# Editing a helical minibinder against a nuclear transport factor 2 family protein

The starting design is a 70-residue minibinder with a short N-terminal loop and two helices rich in glutamate and arginine. Its target is a nuclear transport factor 2 family protein from Verrucomicrobiota. At the outset the binder has no reliably predicted position on that target, so there is no interface to inspect.

Target sequence: MDTNNTISLPAVVASFLGAANRFDAVAAAACFTSDATFRDNGREFIGTAAIERLMTESNEVRPHITVTSAKVDGTTAGIVGTVVGNFPESPVELDFEFQLQDGKISQLTVS

Starting design: FEFTEEDRELFRRLMERLDEAIKREVERLEGVDEETKEEIYRKLRRRARRALLDVFLRYVKEERRRRERR

Backbone model:
């Protein structure tokens, strides 16, 4: 009865994940609106400059994100990603919640 | 940059203690059904693990710098 849920990511979300997996902090930050909010485990980073610095710091452990599920609803995308990297007890499963605006990310919460 | 086996073992032990504490406190919640307790547990554990990792990364980087200057 219910439809097959084909996982399809908004273009900017796919671009962000690709940039992150290439450790390209500049390209990753460019996916956000200029006043976007990135919340990472209760820490808040506002604006693309702060987000670029966060991504640069994160790249130190060379993380790779593999999407294992996604739910896309209008301007909201929620994904579950398995993250492998140079950190204790890798891999880890993280939830990424995106809010989108005009083809860019206006808010991202990682938990 | 690389974590040593000693670093990884310390991280594991700290996480085990945090996990035990979180389980204890979640189990004490009254008026909360089991599904909600499990949800609270998962969120708290995830947050604690991320916070510990952030602190641990800074510690290891500082320790490496100190050793290189000797």
């Amino acid at each position: 009865m219910d439809t097959n849920n084909t996982i399809s990511l908004p273009a900017v979300v796919a671009s962000f994940l690709g940039a992150a997996n290439r450790f390209d902090a500049v390209a990753a930050a460019a996916c956000f609106t200029s006043d976007a909010t990135f919340r990472d485990n209760g820490r808040e980073f506002i604006g693309t400059a702060a987000i670029e610095r966060l991504m640069t710091e994160s790249n130190e452990v060379r993380p790779h994100i593999t999407v294992t599920s996604a739910k896309v609803d209008g301007t909201t995308a929620g994904i579950v990603g398995t993250v492998v990297g140079n950190f204790p007890e890798s891999p880890v499963e993280l939830d990424f919640e995106f809010q989108l605006q005009d083809g860019k990310i206006s808010q991202l919460t990682v938990s | 940059f690389e974590f040593t086996e000693e670093d990884r073992e310390l991280f594991r032990r700290l996480m085990e203690r945090l996990d035990e504490a979180i389980k204890r406190e979640v189990e004490r919640l009254e008026g909360v059904d089991e599904e909600t307790k499990e949800e609270i547990y998962r969120k708290l554990r995830r947050r604690a693990r991320r916070a510990l990792l952030d602190v641990f990364l800074r510690y290891v980087k500082e320790e490496r710098r100190r050793r290189e200057r000797r």

All structures and binding effects described here are computed predictions, not experimental measurements. Each mutant is made from, and compared with, the best design so far, called the template.

## p.Phe3Tyr/p.Arg47His

Predicted affinity decreases with p.Phe3Tyr/p.Arg47His. One edit adds a hydroxyl to a ring in the binder's N-terminal loop, and the other replaces a long cation in helix 2 with a mostly neutral imidazole. Neither template nor mutant can be placed reliably, so contacts cannot explain the loss.

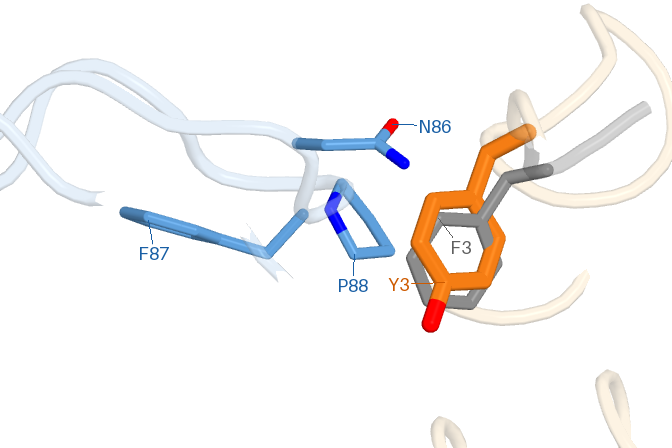
The p.Phe3Tyr edit with target Asn86, Phe87 and Pro88, showing the old side chain in gray, the new one in orange and target residues in blue. Here and below, any dashes link polar atoms that lie close in one sampled model; the text goes by what most predictions agree on, which may be fewer bonds.

## p.Phe11Lys/p.Arg46His

The predicted effect of p.Phe11Lys/p.Arg46His is negative. Helix 1 trades a hydrophobic ring for a charge, while helix 2 gives up a guanidinium group. The binder's position remains uncertain, leaving no structural basis for blaming either edit.

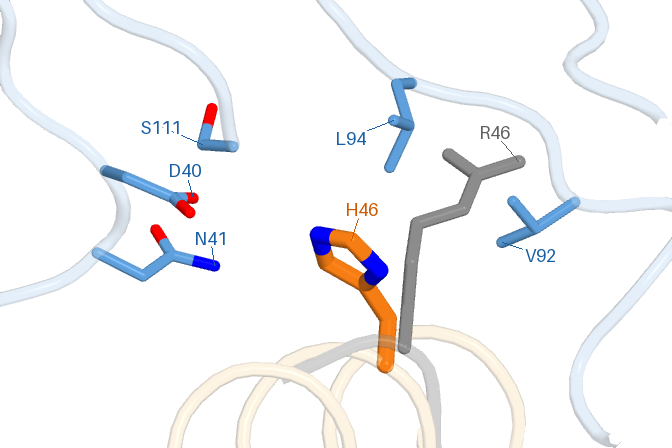
The p.Arg46His edit, with the old binder superposed on the new pose, beside target Asp40, Asn41, Val92, Leu94 and Ser111.

## p.Arg8Pro/p.Asp54Ser

With p.Arg8Pro/p.Asp54Ser, predicted affinity decreases. Proline lacks a backbone amide hydrogen and may disturb helix 1, while serine removes a negative charge from helix 2. There is still no dependable interface against which to check either idea.

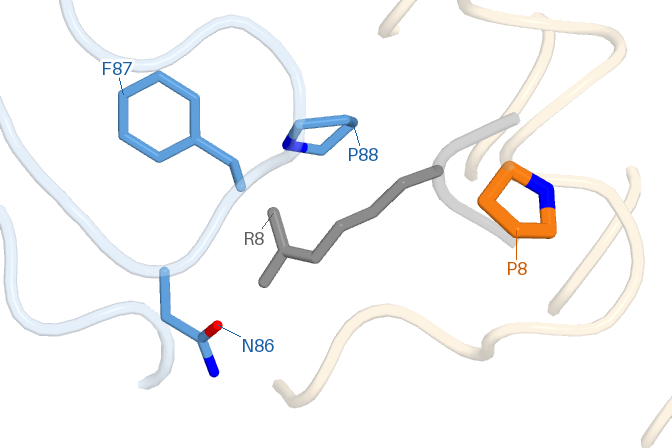
The p.Arg8Pro edit with target Asn86, Phe87 and Pro88.

## p.Glu2Gln/p.Lys61Asn

The pair p.Glu2Gln/p.Lys61Asn has a negative predicted effect. Both edits turn a charged side chain into a neutral amide, one in the loop and one late in helix 2. The mutant finds no settled position, so the cause is unclear, and the starting design remains the template.

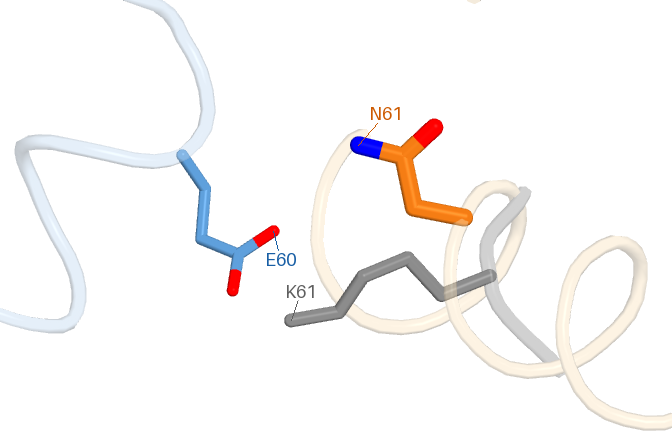
The p.Lys61Asn edit with target Glu60.

## p.Phe3Leu/p.Ala51Ser

Predicted affinity increases with p.Phe3Leu/p.Ala51Ser, and this mutant becomes the template. The binder now adopts a defined position. Its loop residue Leu3 rests against target Phe87 and Pro88, a hydrophobic patch on a loop, while Ser51 in helix 2 hydrogen-bonds to target Asn41.

Leucine suits that nonpolar patch, but so would the phenylalanine it replaces. Serine supplies a hydroxyl that alanine lacks, which could help fix the register of the helix. Because the edits arrive together, neither can take sole credit.

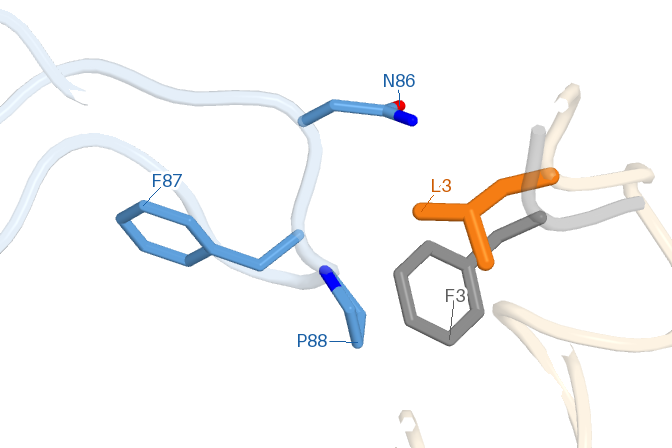
The p.Phe3Leu edit with target Asn86, Phe87 and Pro88.

## p.Phe1Leu/p.Leu57Tyr

For p.Phe1Leu/p.Leu57Tyr, the predicted effect is negative. In the template, loop residue Phe1 grazes target Glu60 and Asn86, and Leu57 in helix 2 brushes target Val61 and the Asn86 to Pro88 stretch. The mutant loses its defined position. The first ring may matter more than its light contacts suggest, or tyrosine may be too large at position 57.

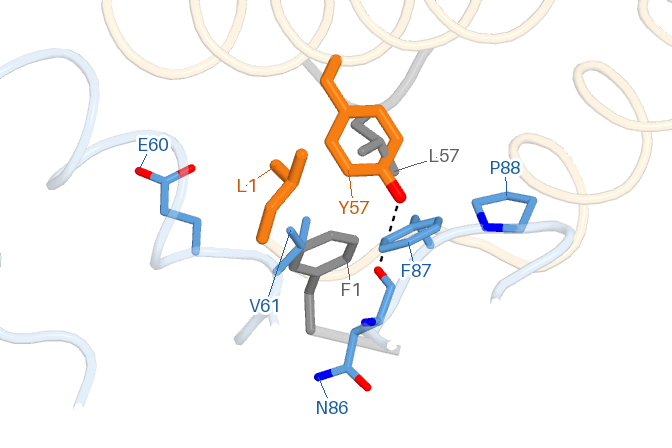
The p.Leu57Tyr and p.Phe1Leu edits with target Glu60, Val61, Asn86, Phe87 and Pro88.

## p.Arg49Glu/p.Leu53Met

Introducing p.Arg49Glu/p.Leu53Met decreases predicted affinity. Both sites are in helix 2, where Arg49 lightly contacts target Pro88 and Glu89, and Leu53 lies against target Phe87 and Pro88. The mutant cannot be placed with confidence. Repulsion between the new glutamate and target Glu89 is a plausible cause, though the more flexible methionine may contribute.

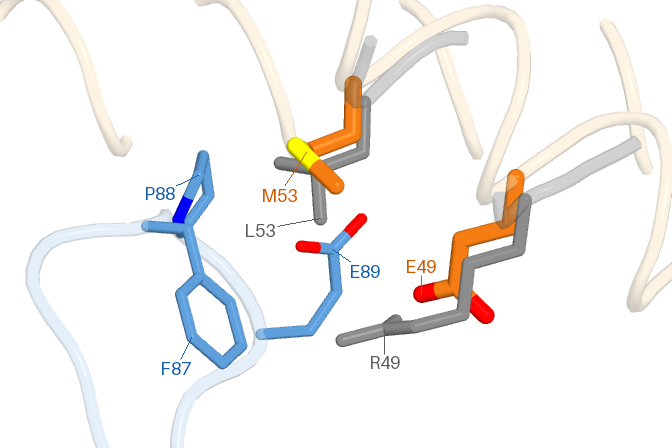
The p.Leu53Met and p.Arg49Glu edits with target Phe87, Pro88 and Glu89.

## p.Leu3Val/p.Leu53Tyr

Predicted affinity decreases sharply with p.Leu3Val/p.Leu53Tyr. Both binder leucines cover target Phe87 and Pro88 in the template, and no reliable arrangement survives their replacement. Valine has a shorter reach, while tyrosine adds bulk and a polar tip. Altering both at once probably spoils the fit around the patch.

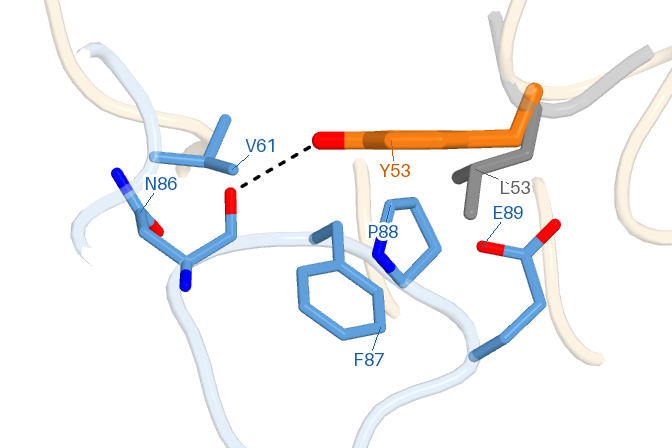
The p.Leu53Tyr edit with target Val61 and the loop from Asn86 to Glu89.

## p.Arg46Lys/p.Leu53Ile

The predicted effect of p.Arg46Lys/p.Leu53Ile is positive, and both helix 2 edits are carried forward. Lys46 does what arginine did, forming a salt bridge with target Asp95 and hydrogen bonds to the backbone of target strand residues Glu93 and Ser111. Ile53 likewise keeps the contact with target Phe87 and Pro88.

The differences appear nearby. Binder Arg49 gains a salt bridge with target Glu89, and binder Leu57 settles onto target Pro88 as binder Phe56 leaves it. These conservative edits seem to adjust how the helix sits while preserving its chemistry.

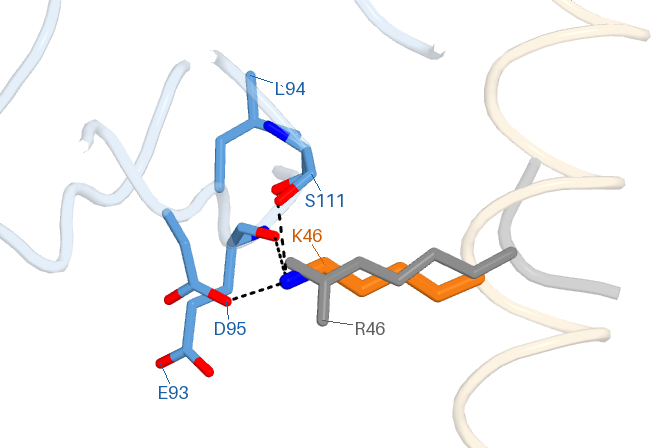
The p.Arg46Lys edit with target Glu93, Leu94, Asp95 and Ser111.

## p.Leu44Glu/p.Arg49Lys

With p.Leu44Glu/p.Arg49Lys, predicted affinity increases, giving a new template. Position 44 in helix 2 makes no lasting target contact as either residue. Lys49 retains arginine's salt bridge to target Glu89 and the hydrogen bond to that residue's backbone.

Elsewhere, binder Lys46 now leans on target Leu94, binder Arg47 gains a backbone hydrogen bond to target Asn41, and binder Phe56 returns to target Pro88. The smaller lysine head may let the helix sit more snugly, but an indirect effect of Glu44 cannot be excluded.

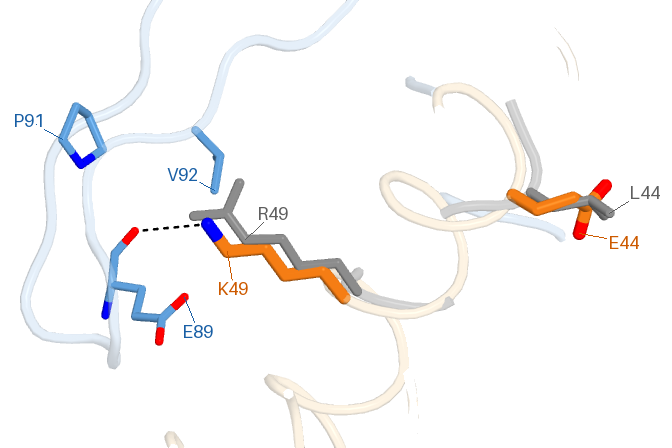
The p.Arg49Lys and p.Leu44Glu edits with target Glu89, Pro91 and Val92.

## p.Leu57His/p.Arg58His

The mutant p.Leu57His/p.Arg58His has a strongly negative predicted effect. In helix 2, Leu57 contacts target Phe87, whereas His57 lies against target Glu60 and Val61. Binder Ile53 also loses target Pro88. His58 makes no persistent contact, which removes the close approach of binder Arg58 to the similarly charged target Arg43.

Relieving that repulsion ought to help, so thinner coverage of the hydrophobic patch is one possible cost. The contacts do not fully explain a loss this large or show which histidine is responsible.

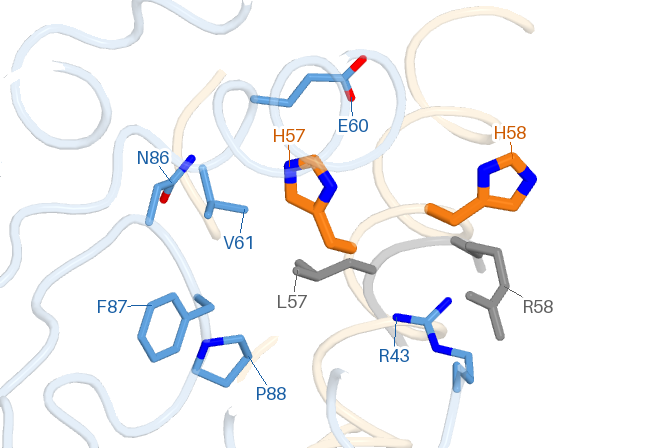
The p.Leu57His and p.Arg58His edits with target Arg43, Glu60, Val61, Phe87 and Pro88.

## p.Arg8Met/p.Arg12Ile/p.Lys46Tyr/p.Phe56His

A large decrease in predicted affinity follows p.Arg8Met/p.Arg12Ile/p.Lys46Tyr/p.Phe56His. The binder's position becomes uncertain. In the template, the helix 1 arginines only skim the target loop from Asn86 to Glu89, and binder Phe56 touches target Pro88. Binder Lys46 has more to lose, since tyrosine cannot reproduce its salt bridge to target Asp95 and is unlikely to match its backbone hydrogen bonds. That makes it the leading suspect, although the edit is not isolated.

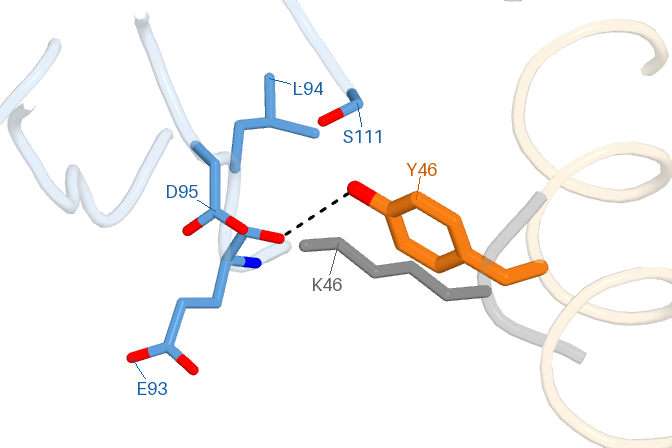
The p.Lys46Tyr edit with target Glu93, Leu94, Asp95 and Ser111.

## p.Phe1Tyr/p.Arg8Met/p.Arg50Glu/p.Ile53Gln

Predicted affinity decreases steeply for p.Phe1Tyr/p.Arg8Met/p.Arg50Glu/p.Ile53Gln. In the template's helix 2, Arg50 pairs with target Asp40 and lies along target Asn41 and Leu94, while Ile53 covers target Phe87 and Pro88. Glutamate would put an acid beside an acid, and glutamine a polar amide on a nonpolar surface. Either could explain why the mutant has no dependable placement. Binder Phe1, with its backbone hydrogen bond to target Asn86, and the lightly engaged Arg8 may also play a part.

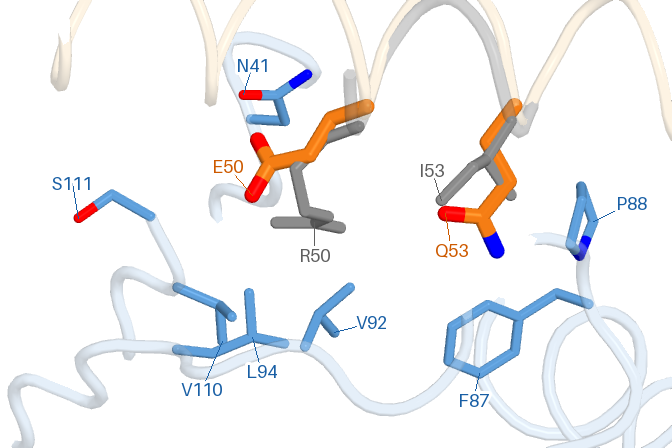
The p.Arg50Glu and p.Ile53Gln edits, superposed on the template's pose, with target Asn41, Phe87, Pro88, Val92 and Leu94.

## p.Asp54Ser/p.Arg65Glu

Predicted affinity is essentially unchanged by p.Asp54Ser/p.Arg65Glu, so the template stays. Binder Asp54 makes only a glancing contact with target Arg43, which serine gives up. Position 65, farther along helix 2, has no regular partner with either charge. The outcome fits how little these sites engage the target here.

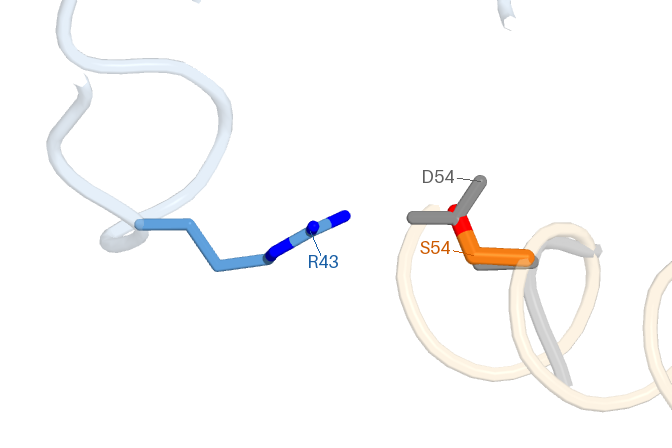
The p.Asp54Ser edit with target Arg43.

## p.Phe56Ala/p.Lys61Glu

The predicted effect of p.Phe56Ala/p.Lys61Glu is strongly negative. Binder Ala56 still reaches target Pro88, as phenylalanine did. At binder position 61, however, a salt bridge to target Glu60 gives way to a glutamate close to target Glu57, so repulsion from this acidic helix probably contributes.

Other contacts shift too. Binder Arg8 gains a hydrogen bond to target Asn86, and binder Lys49 and Ile53 meet target Val92. Meanwhile binder Phe11 leaves target Glu89, and binder Lys46 loses target Leu94 and the Glu93 backbone. New contacts can evidently accompany a poorer interface.

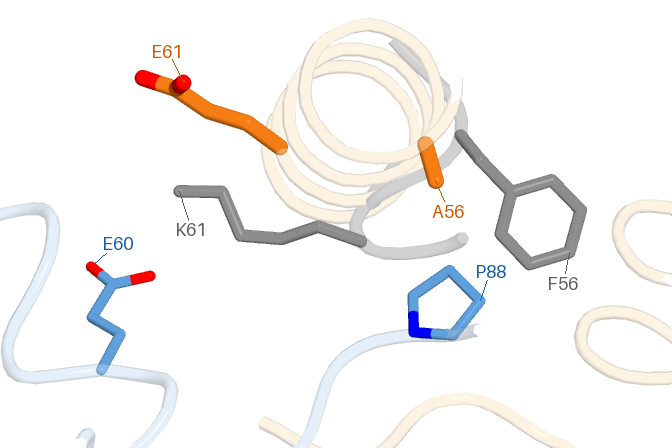
The p.Phe56Ala and p.Lys61Glu edits with target Glu60 and Pro88.

## p.Leu3Phe/p.Phe56Leu/p.Leu57His/p.Arg67Ala

Predicted affinity increases with p.Leu3Phe/p.Phe56Leu/p.Leu57His/p.Arg67Ala, and all four edits enter the template. The binder's restored Phe3 covers target Phe87 and Pro88, as leucine did. Binder position 56 lets go of Pro88, and position 67 has no stable contact before or after. Binder His57 exchanges leucine's contact with target Phe87 for target Glu57 and Glu60, hydrogen-bonding to the latter.

Along helix 2, Arg45 gains a salt bridge to target Glu89, Lys49 bonds to the backbone of target Pro91, Lys46 shifts from target Leu94 to Val92, and Ile53 loses target Pro88.

His57 also appeared in a much poorer mutant, alongside His58 and without the hydrogen bond. Its value may depend on context, with the larger Phe3 perhaps compensating at the hydrophobic patch, but no single edit can be credited.

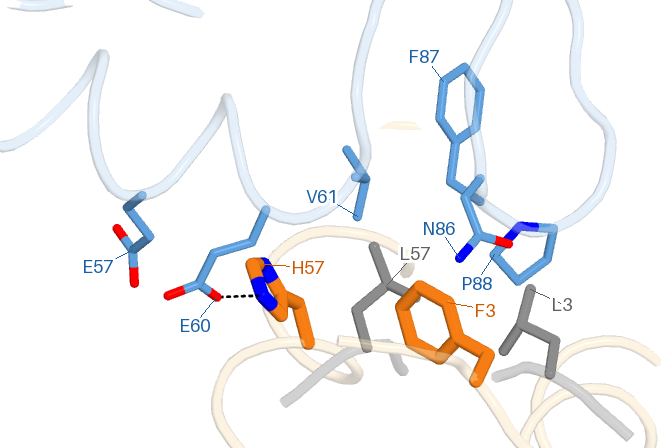
The p.Leu3Phe and p.Leu57His edits with target Glu57, Glu60, Val61, Asn86, Phe87 and Pro88.

## p.Asp54Ser/p.Val60Leu

The predicted effect of p.Asp54Ser/p.Val60Leu is about neutral, and neither edit is kept. In this template, binder Asp54 forms a salt bridge with target Arg43 but also sits near target Asp40. Serine hydrogen-bonds to Arg43 instead, so the lost attraction and lost repulsion may roughly cancel. Binder position 60, also in helix 2, has no consistent target contact as valine or leucine.

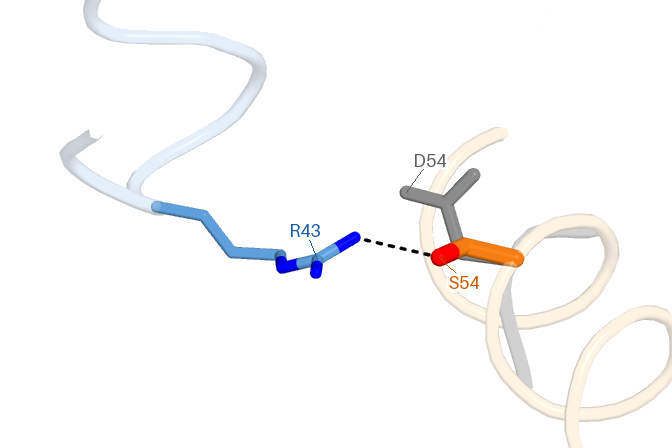
The p.Asp54Ser edit beside target Arg43.

## p.Asp19Glu/p.Asp54Ser

With p.Asp19Glu/p.Asp54Ser, predicted affinity stays about level and the template is retained. Neither acid at position 19 in helix 1 keeps contact with the target. Binder Ser54 again replaces mixed charge interactions with a hydrogen bond to target Arg43. Binder Arg50 adds a hydrogen bond to the backbone of target Val110, without evident net benefit.

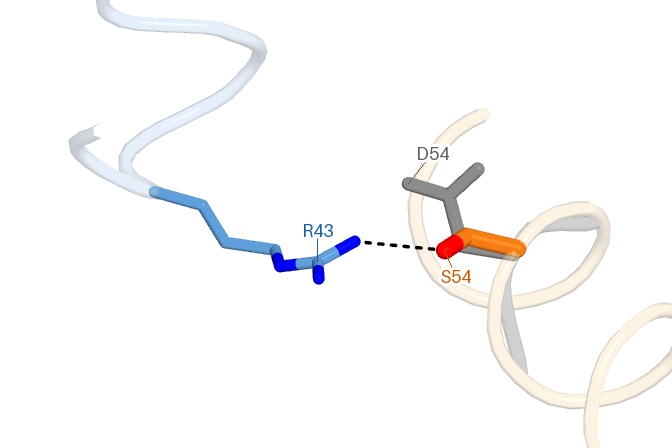
Target Arg43 and the binder's p.Asp54Ser edit.

## The resulting design

The best design overall is the template established by p.Leu3Phe/p.Phe56Leu/p.Leu57His/p.Arg67Ala. Its predicted affinity is far higher than that of the starting design, and its interface is modelled with confidence. Position 3 is back to phenylalanine, so the net edits are p.Leu44Glu/p.Arg46Lys/p.Arg49Lys/p.Ala51Ser/p.Leu53Ile/p.Phe56Leu/p.Leu57His/p.Arg67Ala.

Final sequence: FEFTEEDRELFRRLMERLDEAIKREVERLEGVDEETKEEIYRKERKRAKRSLIDVLHRYVKEERRRAERR

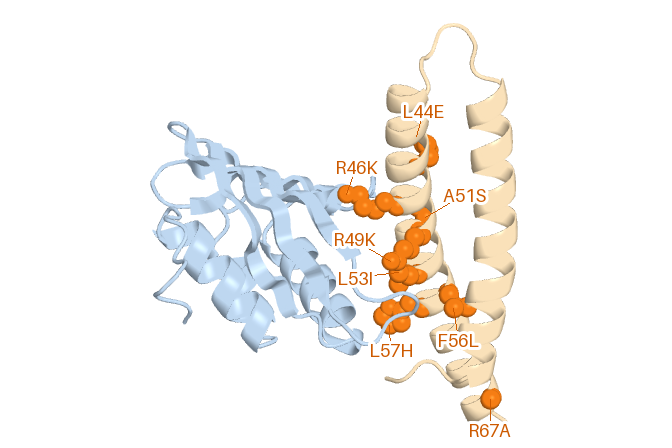
The whole final complex, with the target in pale blue, the binder in pale orange and side chains that differ from the start as orange spheres.

## What this target wants from a binder

The predictions favor nonpolar cover for target Phe87 and Pro88. The binder supplies it with phenylalanine or leucine at position 3, phenylalanine at 11, and isoleucine or leucine at 53, while its Phe1 rests on target Glu60 and Val61.

Around that patch, they favor positive charges facing the target's acids. Binder Lys46 meets target Asp95 and nearby strand backbone, binder Arg45 and Lys49 meet target Glu89, binder Arg50 meets target Asp40, and binder Lys61 meets target Glu57 and Glu60. Hydrogen bonds complete the modelled fit, from a small hydroxyl at binder position 51 to target Asn41 and, in a suitable context, from histidine at 57 to target Glu60. Binder position 54 appears to accept aspartate or serine.

The predictions disfavor designs with glutamate at binder position 49, 50 or 61, an aromatic ring in place of the cation at 46, or tyrosine or glutamine at 53. Every mutant combines several edits, so these preferences are inferences, but together they favor keeping the hydrophobic patch closely covered and the surrounding acids paired with cations.